A binder for leptin from percomorph fish faced a surface of mixed chemistry: helices on which oily and charged side chains lay close together, bordered by loops with polar backbone groups. Covering such a site means shielding its hydrophobic parts without stranding its polar ones away from water.

The target sequence was: MDYTLALLFSLMHILHVTTAAPLPPEVVKMKTKVKGMSELLVRRLNEDLQIPSGPTFSPQANDMDGLSSIITVLNGYNSLISDSLTGVSQVKSDMSSLTGYLDQWRSGHCPEQQAKVLVPAPLEELQRRKHFTHTVSFEALMRTKKFLKELLKNLDHLKTC

The starting binder, a nanobody, was: QLQLVETGGGLVKPGGSLRLSCVVSGFTISLYLMAWVRQAPGKELEWVSSIMGGGRLKYYEDSVKGRFTISTDNAKNTLYLQMSSLKPEDTAVYYCARVDLDSDDSGDEKVHWGQGTQVTVSS

The two are predicted to dock like this:
Amino acid sequence: MDYTLALLFSLMHILHVTTAAPLPPEVVKMKTKVKGMSELLVRRLNEDLQIPSGPTFSPQANDMDGLSSIITVLNGYNSLISDSLTGVSQVKSDMSSLTGYLDQWRSGHCPEQQAKVLVPAPLEELQRRKHFTHTVSFEALMRTKKFLKELLKNLDHLKTC
Amino acid sequence: QLQLVETGGGLVKPGGSLRLSCVVSGFTISLYLMAWVRQAPGKELEWVSSIMGGGRLKYYEDSVKGRFTISTDNAKNTLYLQMSSLKPEDTAVYYCARVDLDSDDSGDEKVHWGQGTQVTVSS
Repeated sequence: MDYTLALLFSLMHILHVTTAAPLPPEVVKMKTKVKGMSELLVRRLNEDLQIPSGPTFSPQANDMDGLSSIITVLNGYNSLISDSLTGVSQVKSDMSSLTGYLDQWRSGHCPEQQAKVLVPAPLEELQRRKHFTHTVSFEALMRTKKFLKELLKNLDHLKTC
Repeated sequence: QLQLVETGGGLVKPGGSLRLSCVVSGFTISLYLMAWVRQAPGKELEWVSSIMGGGRLKYYEDSVKGRFTISTDNAKNTLYLQMSSLKPEDTAVYYCARVDLDSDDSGDEKVHWGQGTQVTVSS
């Protein structure tokens, strides 16, 4: 092996190590779990419930700015999906599993300087629509699907707190 | 232009069956919440059944559970209500409806109605 090739190989190793520093294994596991749970939910919304991608509110970047924001949005929509509808129980359970996992991760890994998360105005407005149970449930399901798709799109940038 | 046209009403004896149809134009029913709503003489509107999206999410009022079935044929853009074991108290005008949330924050629903079809259950 000549010195030129050895030098290039050594530079490639140094650059590879410095540019490819791994995330902590627990963060990789968390993001992998969130990805899997979110993909399952989107699949159930699409295939089992056939929730359309019709016109609905698009999530804002701030709605995904930290785990507390994500938990607030998903729990808010879950509470709006009526148990009286046939077929929603598995989706509501899977949503609770996702937010429960995120809450448990936050409690174990985040030393809580998390700012108080405001309920986004579109969620708050939907919550005020009271006795329109089925219409609000349908809207919440559509918004949940759109929110999860956006979360999956931005998963590499998911804050660990 | 949105249109919802109900057909299939009529006079039927108790225990009989009818199928109501609602042919829709101007929108794709699988994208919206669709409903059957009825009004008996001298009574308020009663929400009978709802169906959402591709037809997997359904709601039935307790008095019709097990007797009525809501469905769609998305290729024909048509909503159905299959009614069986009909009772005199099912006598009403039946309306097909599309139900939206109002796009402003007024806190209200927007309902698009058909003309209605009469169902009469009598001996």

None of these nanobodies was made or assayed, and their structures and binding effects are all predictions. Residues are numbered sequentially along each chain, not by an antibody scheme.

Round 1 paired Asp102Gly with Glu109Pro in CDR3, the nanobody's third binding loop. The backbone of Asp102 had hydrogen-bonded to leptin's Arg129, while Glu109 lay against leptin's Phe132 and Thr135 and bonded to the latter. Computed binding went up, and the variant became the running best. In a shifted pose, the Gly102 backbone bonded to target Glu139, Pro109 rested on target Arg129 and Phe132, and framework Trp47 reached target His134. Shedding two negative charges near Glu139 may have helped, although neither substitution was tested alone.

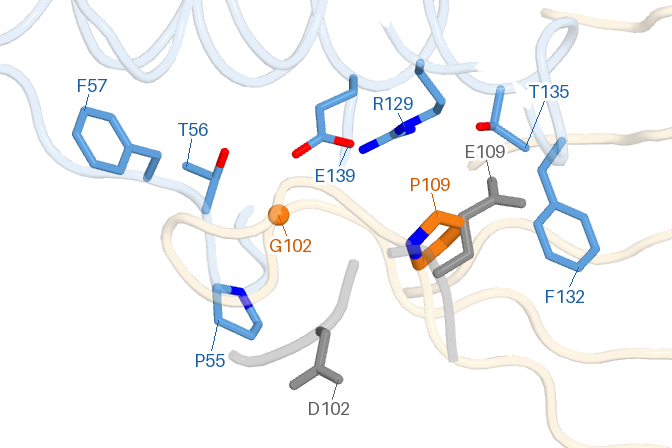
Glu109Pro and Asp102Gly near target Arg129, Phe132 and Glu139, with the old binder laid onto the new pose, old side chains gray, new ones orange and target residues blue. Each close-up shows one of several predicted models, with close polar atoms joined by dashes; only those that persist from model to model count as bonds in the text.

Round 2 brought Ser50Asn and Leu57Ile into CDR2. Ser50 had grazed leptin's His134 and Phe138, and Leu57 had leaned on that same phenylalanine. Computed binding went down sharply. No reliable pose emerged, so crowding around Phe138 by a larger amide or a differently branched side chain remained a conjecture.

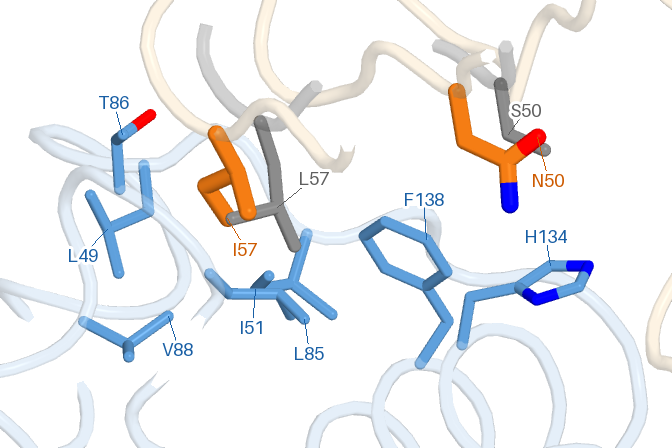
Leu57Ile and Ser50Asn with target Leu49, His134 and Phe138.

In round 3, Leu101Gln altered a CDR3 residue that nestled against target Thr135, Phe138 and Glu139. This sent computed binding far down, and the nanobody could not be placed with confidence. Glutamine is close to leucine in size, so the likely cost was burying a polar amide where hydrocarbon had fitted.

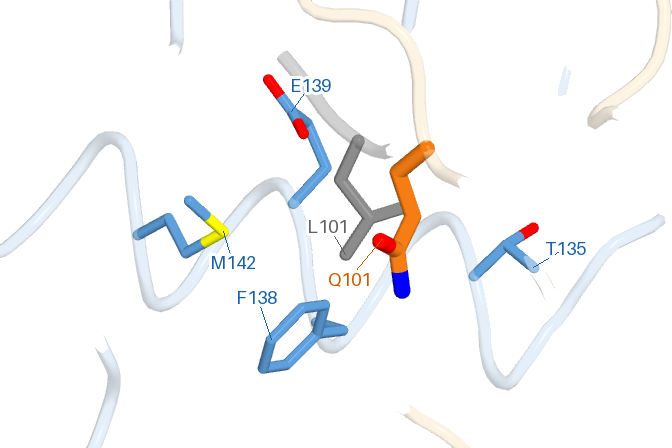
Leu101Gln among target Thr135, Phe138, Glu139 and Met142.

Round 4 combined Gly107Pro and Lys110Ser in CDR3. The Gly107 backbone had bonded to leptin's Arg129, whereas Lys110 had no stable partner on the target. Computed binding went up by a wide margin, and both substitutions entered the running best. Pro107 now lay on target Phe57, while Ser110 remained unengaged. Nearby, the binder's Ser103 settled against target Pro55 and Thr56, and its Leu101 backbone bonded to target Arg143, although Gly102 lost its bond to Glu139. Proline may have stiffened CDR3 in a shape suited to leptin's loop, but a contribution from Ser110 could not be excluded.

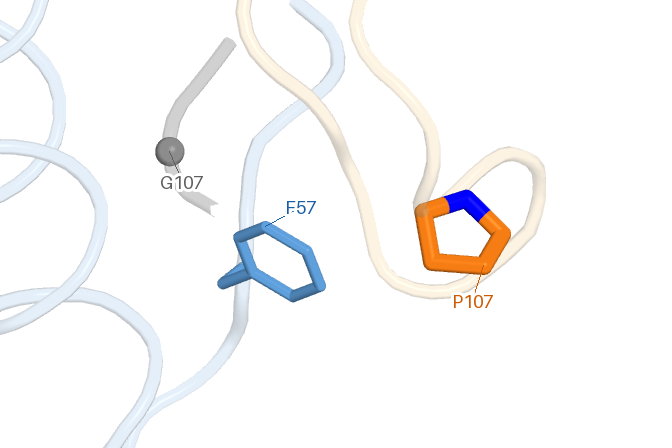
Gly107Pro beside target Phe57, with the old binder laid onto the new pose.

Leu31Phe in CDR1 and Pro109Gln made up round 5. Leu31 had rested on target Gly54, and Pro109 on target Arg129. The pair drove computed binding steeply down. Phe31 only brushed target Pro52, Gln109 only brushed Arg129 and Thr135, and backbone bonds from the binder's Leu101 to Arg143 and Asp104 to Thr56 disappeared. Either larger side chain might have unseated CDR3.

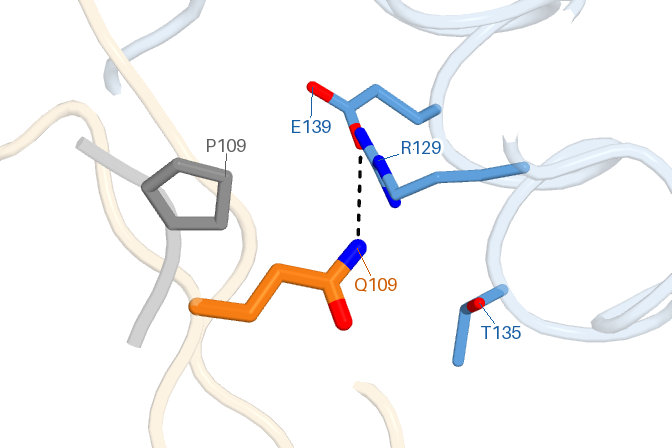
Pro109Gln with target Arg129, Thr135 and Glu139.

Round 6 tried Pro109Ala alone, again replacing the ring that met leptin's Arg129. Computed binding held about level, and proline was retained. Alanine scarcely reached the arginine, suggesting that this contact was worth little and that loss of the ring alone did not explain round 5.

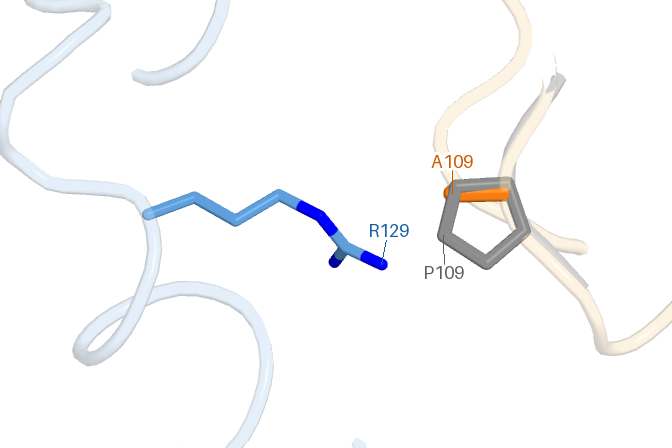
Pro109Ala beside target Arg129.

In round 7, Ser30Leu enlarged a CDR1 residue that had only skimmed target Pro52. There was no appreciable change in computed binding, and the running best stood. Leucine made the same glancing contact, as might be expected at the rim of an interface.

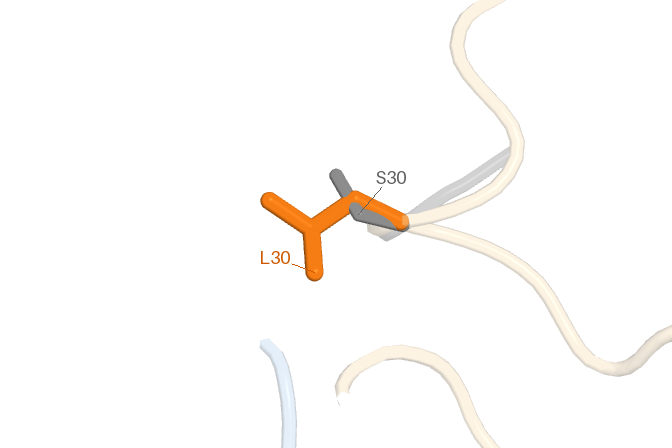
Ser30Leu, with no target residue near enough to be drawn.

Round 8 joined Ser30Leu to Asp104Leu. While Ser30 sat at the rim, Asp104 in CDR3 had paired backbone to backbone with target Thr56, lain against Phe57 and Ser58, and hydrogen-bonded to both the backbone and side chain of Ser58. Computed binding went down heavily, leaving no trustworthy pose. Because Ser30Leu alone had been neutral, Asp104Leu was the probable cause: a leucine side chain cannot accept the hydrogen bonds that a carboxylate can.

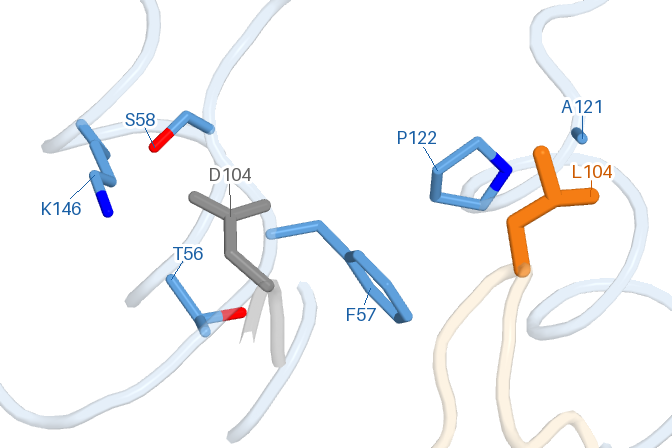
Asp104Leu near target Thr56, Phe57 and Ser58, with the variant laid onto the earlier design's pose.

The substitution in round 9 was Arg56Lys, at a CDR2 position touching leptin's Gln50. It left computed binding essentially unchanged and was not carried forward. Lysine lay along target Leu49 and Gln50, one long cationic side chain apparently serving as well as another.

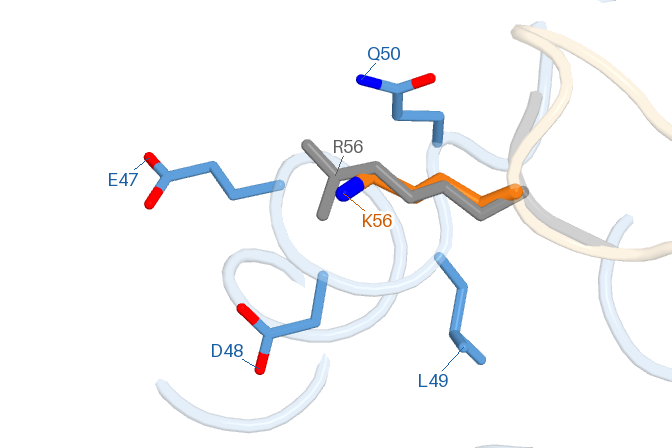
Arg56Lys alongside target Asp48, Leu49 and Gln50.

Round 10 introduced Gly102Ser where glycine had lightly touched target Pro55, Thr56, Phe57, Glu139 and Arg143. Computed binding went down. Serine met Phe57 and formed hydrogen bonds to leptin's Arg129 and Glu139, but the binder lost its backbone bonds from Leu101 to Arg143 and Asp104 to Thr56, and its Tyr32 left Pro55. Making room for even a small side chain seemed to cost more than the new bonds repaid.

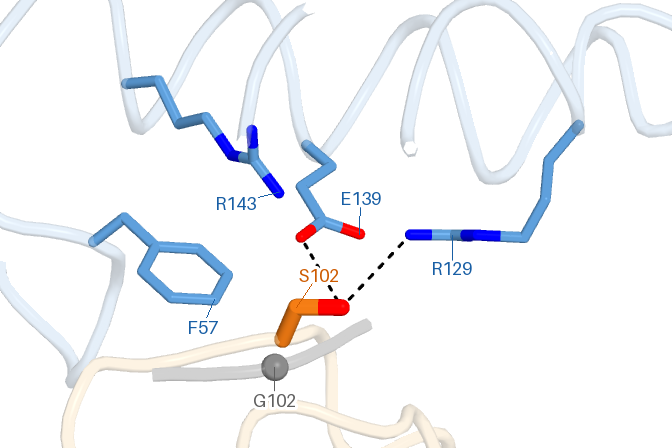
Gly102Ser among target Phe57, Arg129, Glu139 and Arg143.

Round 11 shortened two residues through Leu33Val and Ser103Gly. Leu33 in CDR1 had covered target Thr135 and Phe138, and Ser103 target Pro55 and Thr56. Together the substitutions brought computed binding down. Val33 kept only Phe138, and Gly103 made just faint contact with Thr56 and Phe57. Looser packing at either position could have been responsible.

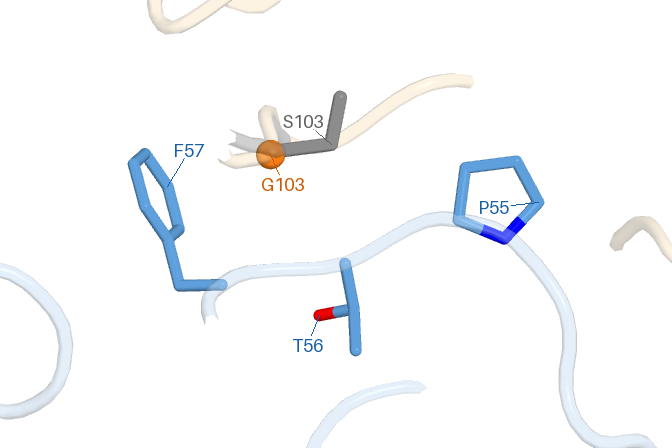
Ser103Gly beside target Pro55, Thr56 and Phe57.

Gly55Asn and Arg56Ser followed in round 12, at CDR2 residues that both met leptin's Gln50, the glycine only marginally. Computed binding stayed much the same, and neither was kept. Asn55 found no lasting partner, while Ser56 contacted target Leu49 and Gln50 and bonded to the Leu49 backbone. A positive charge at position 56 thus appeared dispensable.

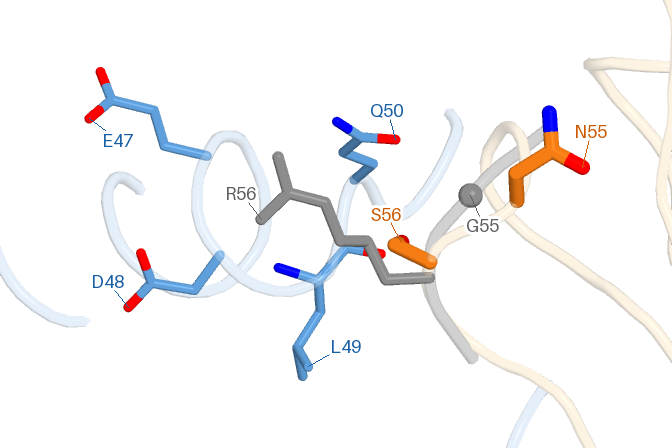
Arg56Ser and Gly55Asn near target Asp48, Leu49 and Gln50.

In round 13, Ser103Ala removed the hydroxyl from the residue lying on target Pro55 and Thr56. Computed binding hardly moved, so serine stayed. Alanine preserved both contacts, implying that they depended on the side-chain carbon that serine and alanine share and glycine lacks.

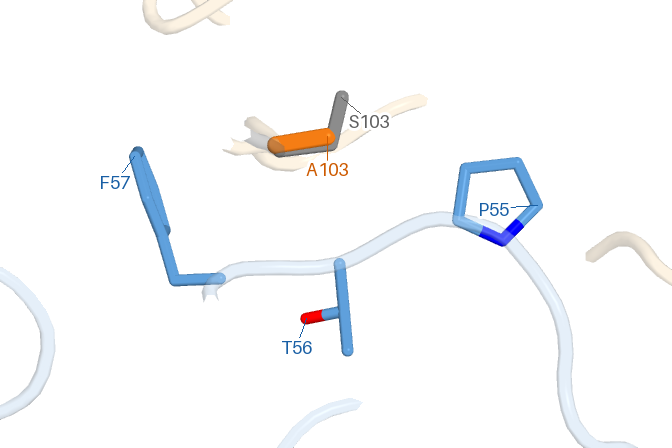
Ser103Ala with target Pro55, Thr56 and Phe57.

Round 14 applied Gly102Asp, restoring the starting residue where glycine sat lightly between leptin's loop and its helical Glu139 and Arg143. Computed binding went a long way down. Aspartate touched target Phe57, but the same two backbone bonds broke as with serine, and the binder's Leu101 also left target Thr135. Bulk was again the likely difficulty, perhaps compounded by negative charge near Glu139.

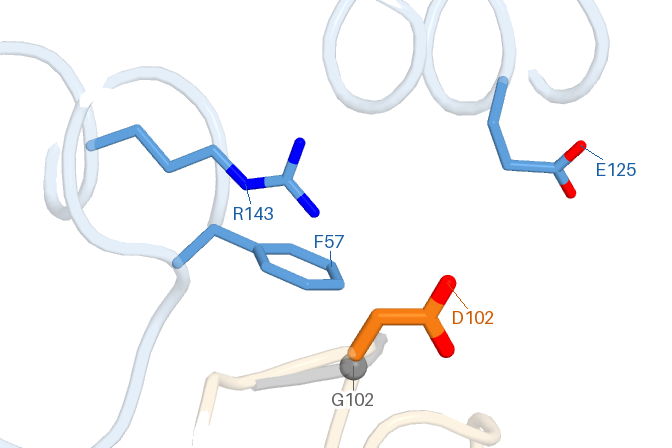
Gly102Asp with target Phe57, Glu125 and Arg143.

Round 15 tested Ile51Asn at a CDR2 residue in only marginal contact with leptin's Phe138. Computed binding went up, making this the running best. Asn51 itself held no steady contact with leptin. Among its neighbours, Gly54 regained a backbone pairing with target Gln50 that had been lost in round 1, Met52 traded target Pro52 for His134, and Leu57 left Phe138. The benefit was probably indirect, through a resettling of CDR2, though the contacts did not reveal why asparagine encouraged it.

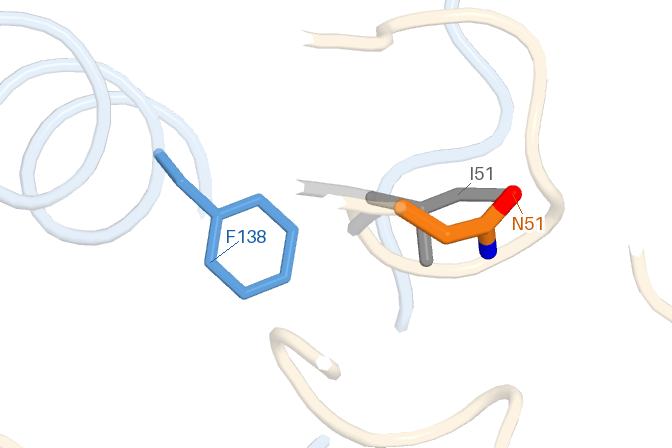
Ile51Asn near target Phe138.

The best design overall carried Ile51Asn, Asp102Gly, Gly107Pro, Glu109Pro and Lys110Ser. Its interface was modelled with confidence, and its computed binding stood far above that of the start.

Its sequence was: QLQLVETGGGLVKPGGSLRLSCVVSGFTISLYLMAWVRQAPGKELEWVSSNMGGGRLKYYEDSVKGRFTISTDNAKNTLYLQMSSLKPEDTAVYYCARVDLGSDDSPDPSVHWGQGTQVTVSS

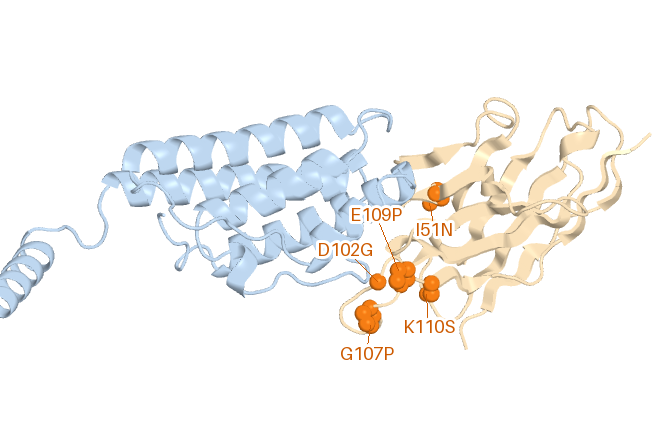
The whole final complex, with leptin pale blue, the nanobody pale orange and side chains that differ from the start as orange spheres.

Taken together, the predictions favored a binder that held both leptin's helix and the adjoining loop. The helical patch of His134, Thr135, Phe138 and Glu139 was met by hydrophobic and aromatic side chains from the binder's Leu101, Leu33, Met52, Trp47 and Tyr59, with hydrogen bonds from Trp47 and Ser50 to His134. Along target Pro55 to Ser58, the preferred partners were a hydrogen-bonding aspartate at binder position 104, serine or alanine at 103 and probably proline at 107, with glycine at 102 leaving room for them to settle. Asparagine was favored over isoleucine at 51, while positions 30, 55 and 56 tolerated the changes tried and 109 accepted alanine.

The predictions argued against a polar amide at 101, a side chain at 102 and a hydrophobic replacement at 104. They also disfavored the paired substitutions at 50 and 57, 31 and 109, and 33 and 103, without singling out either member. Above all, they gave no reward for new contacts that came at the expense of CDR3's backbone pairing with leptin's Thr56.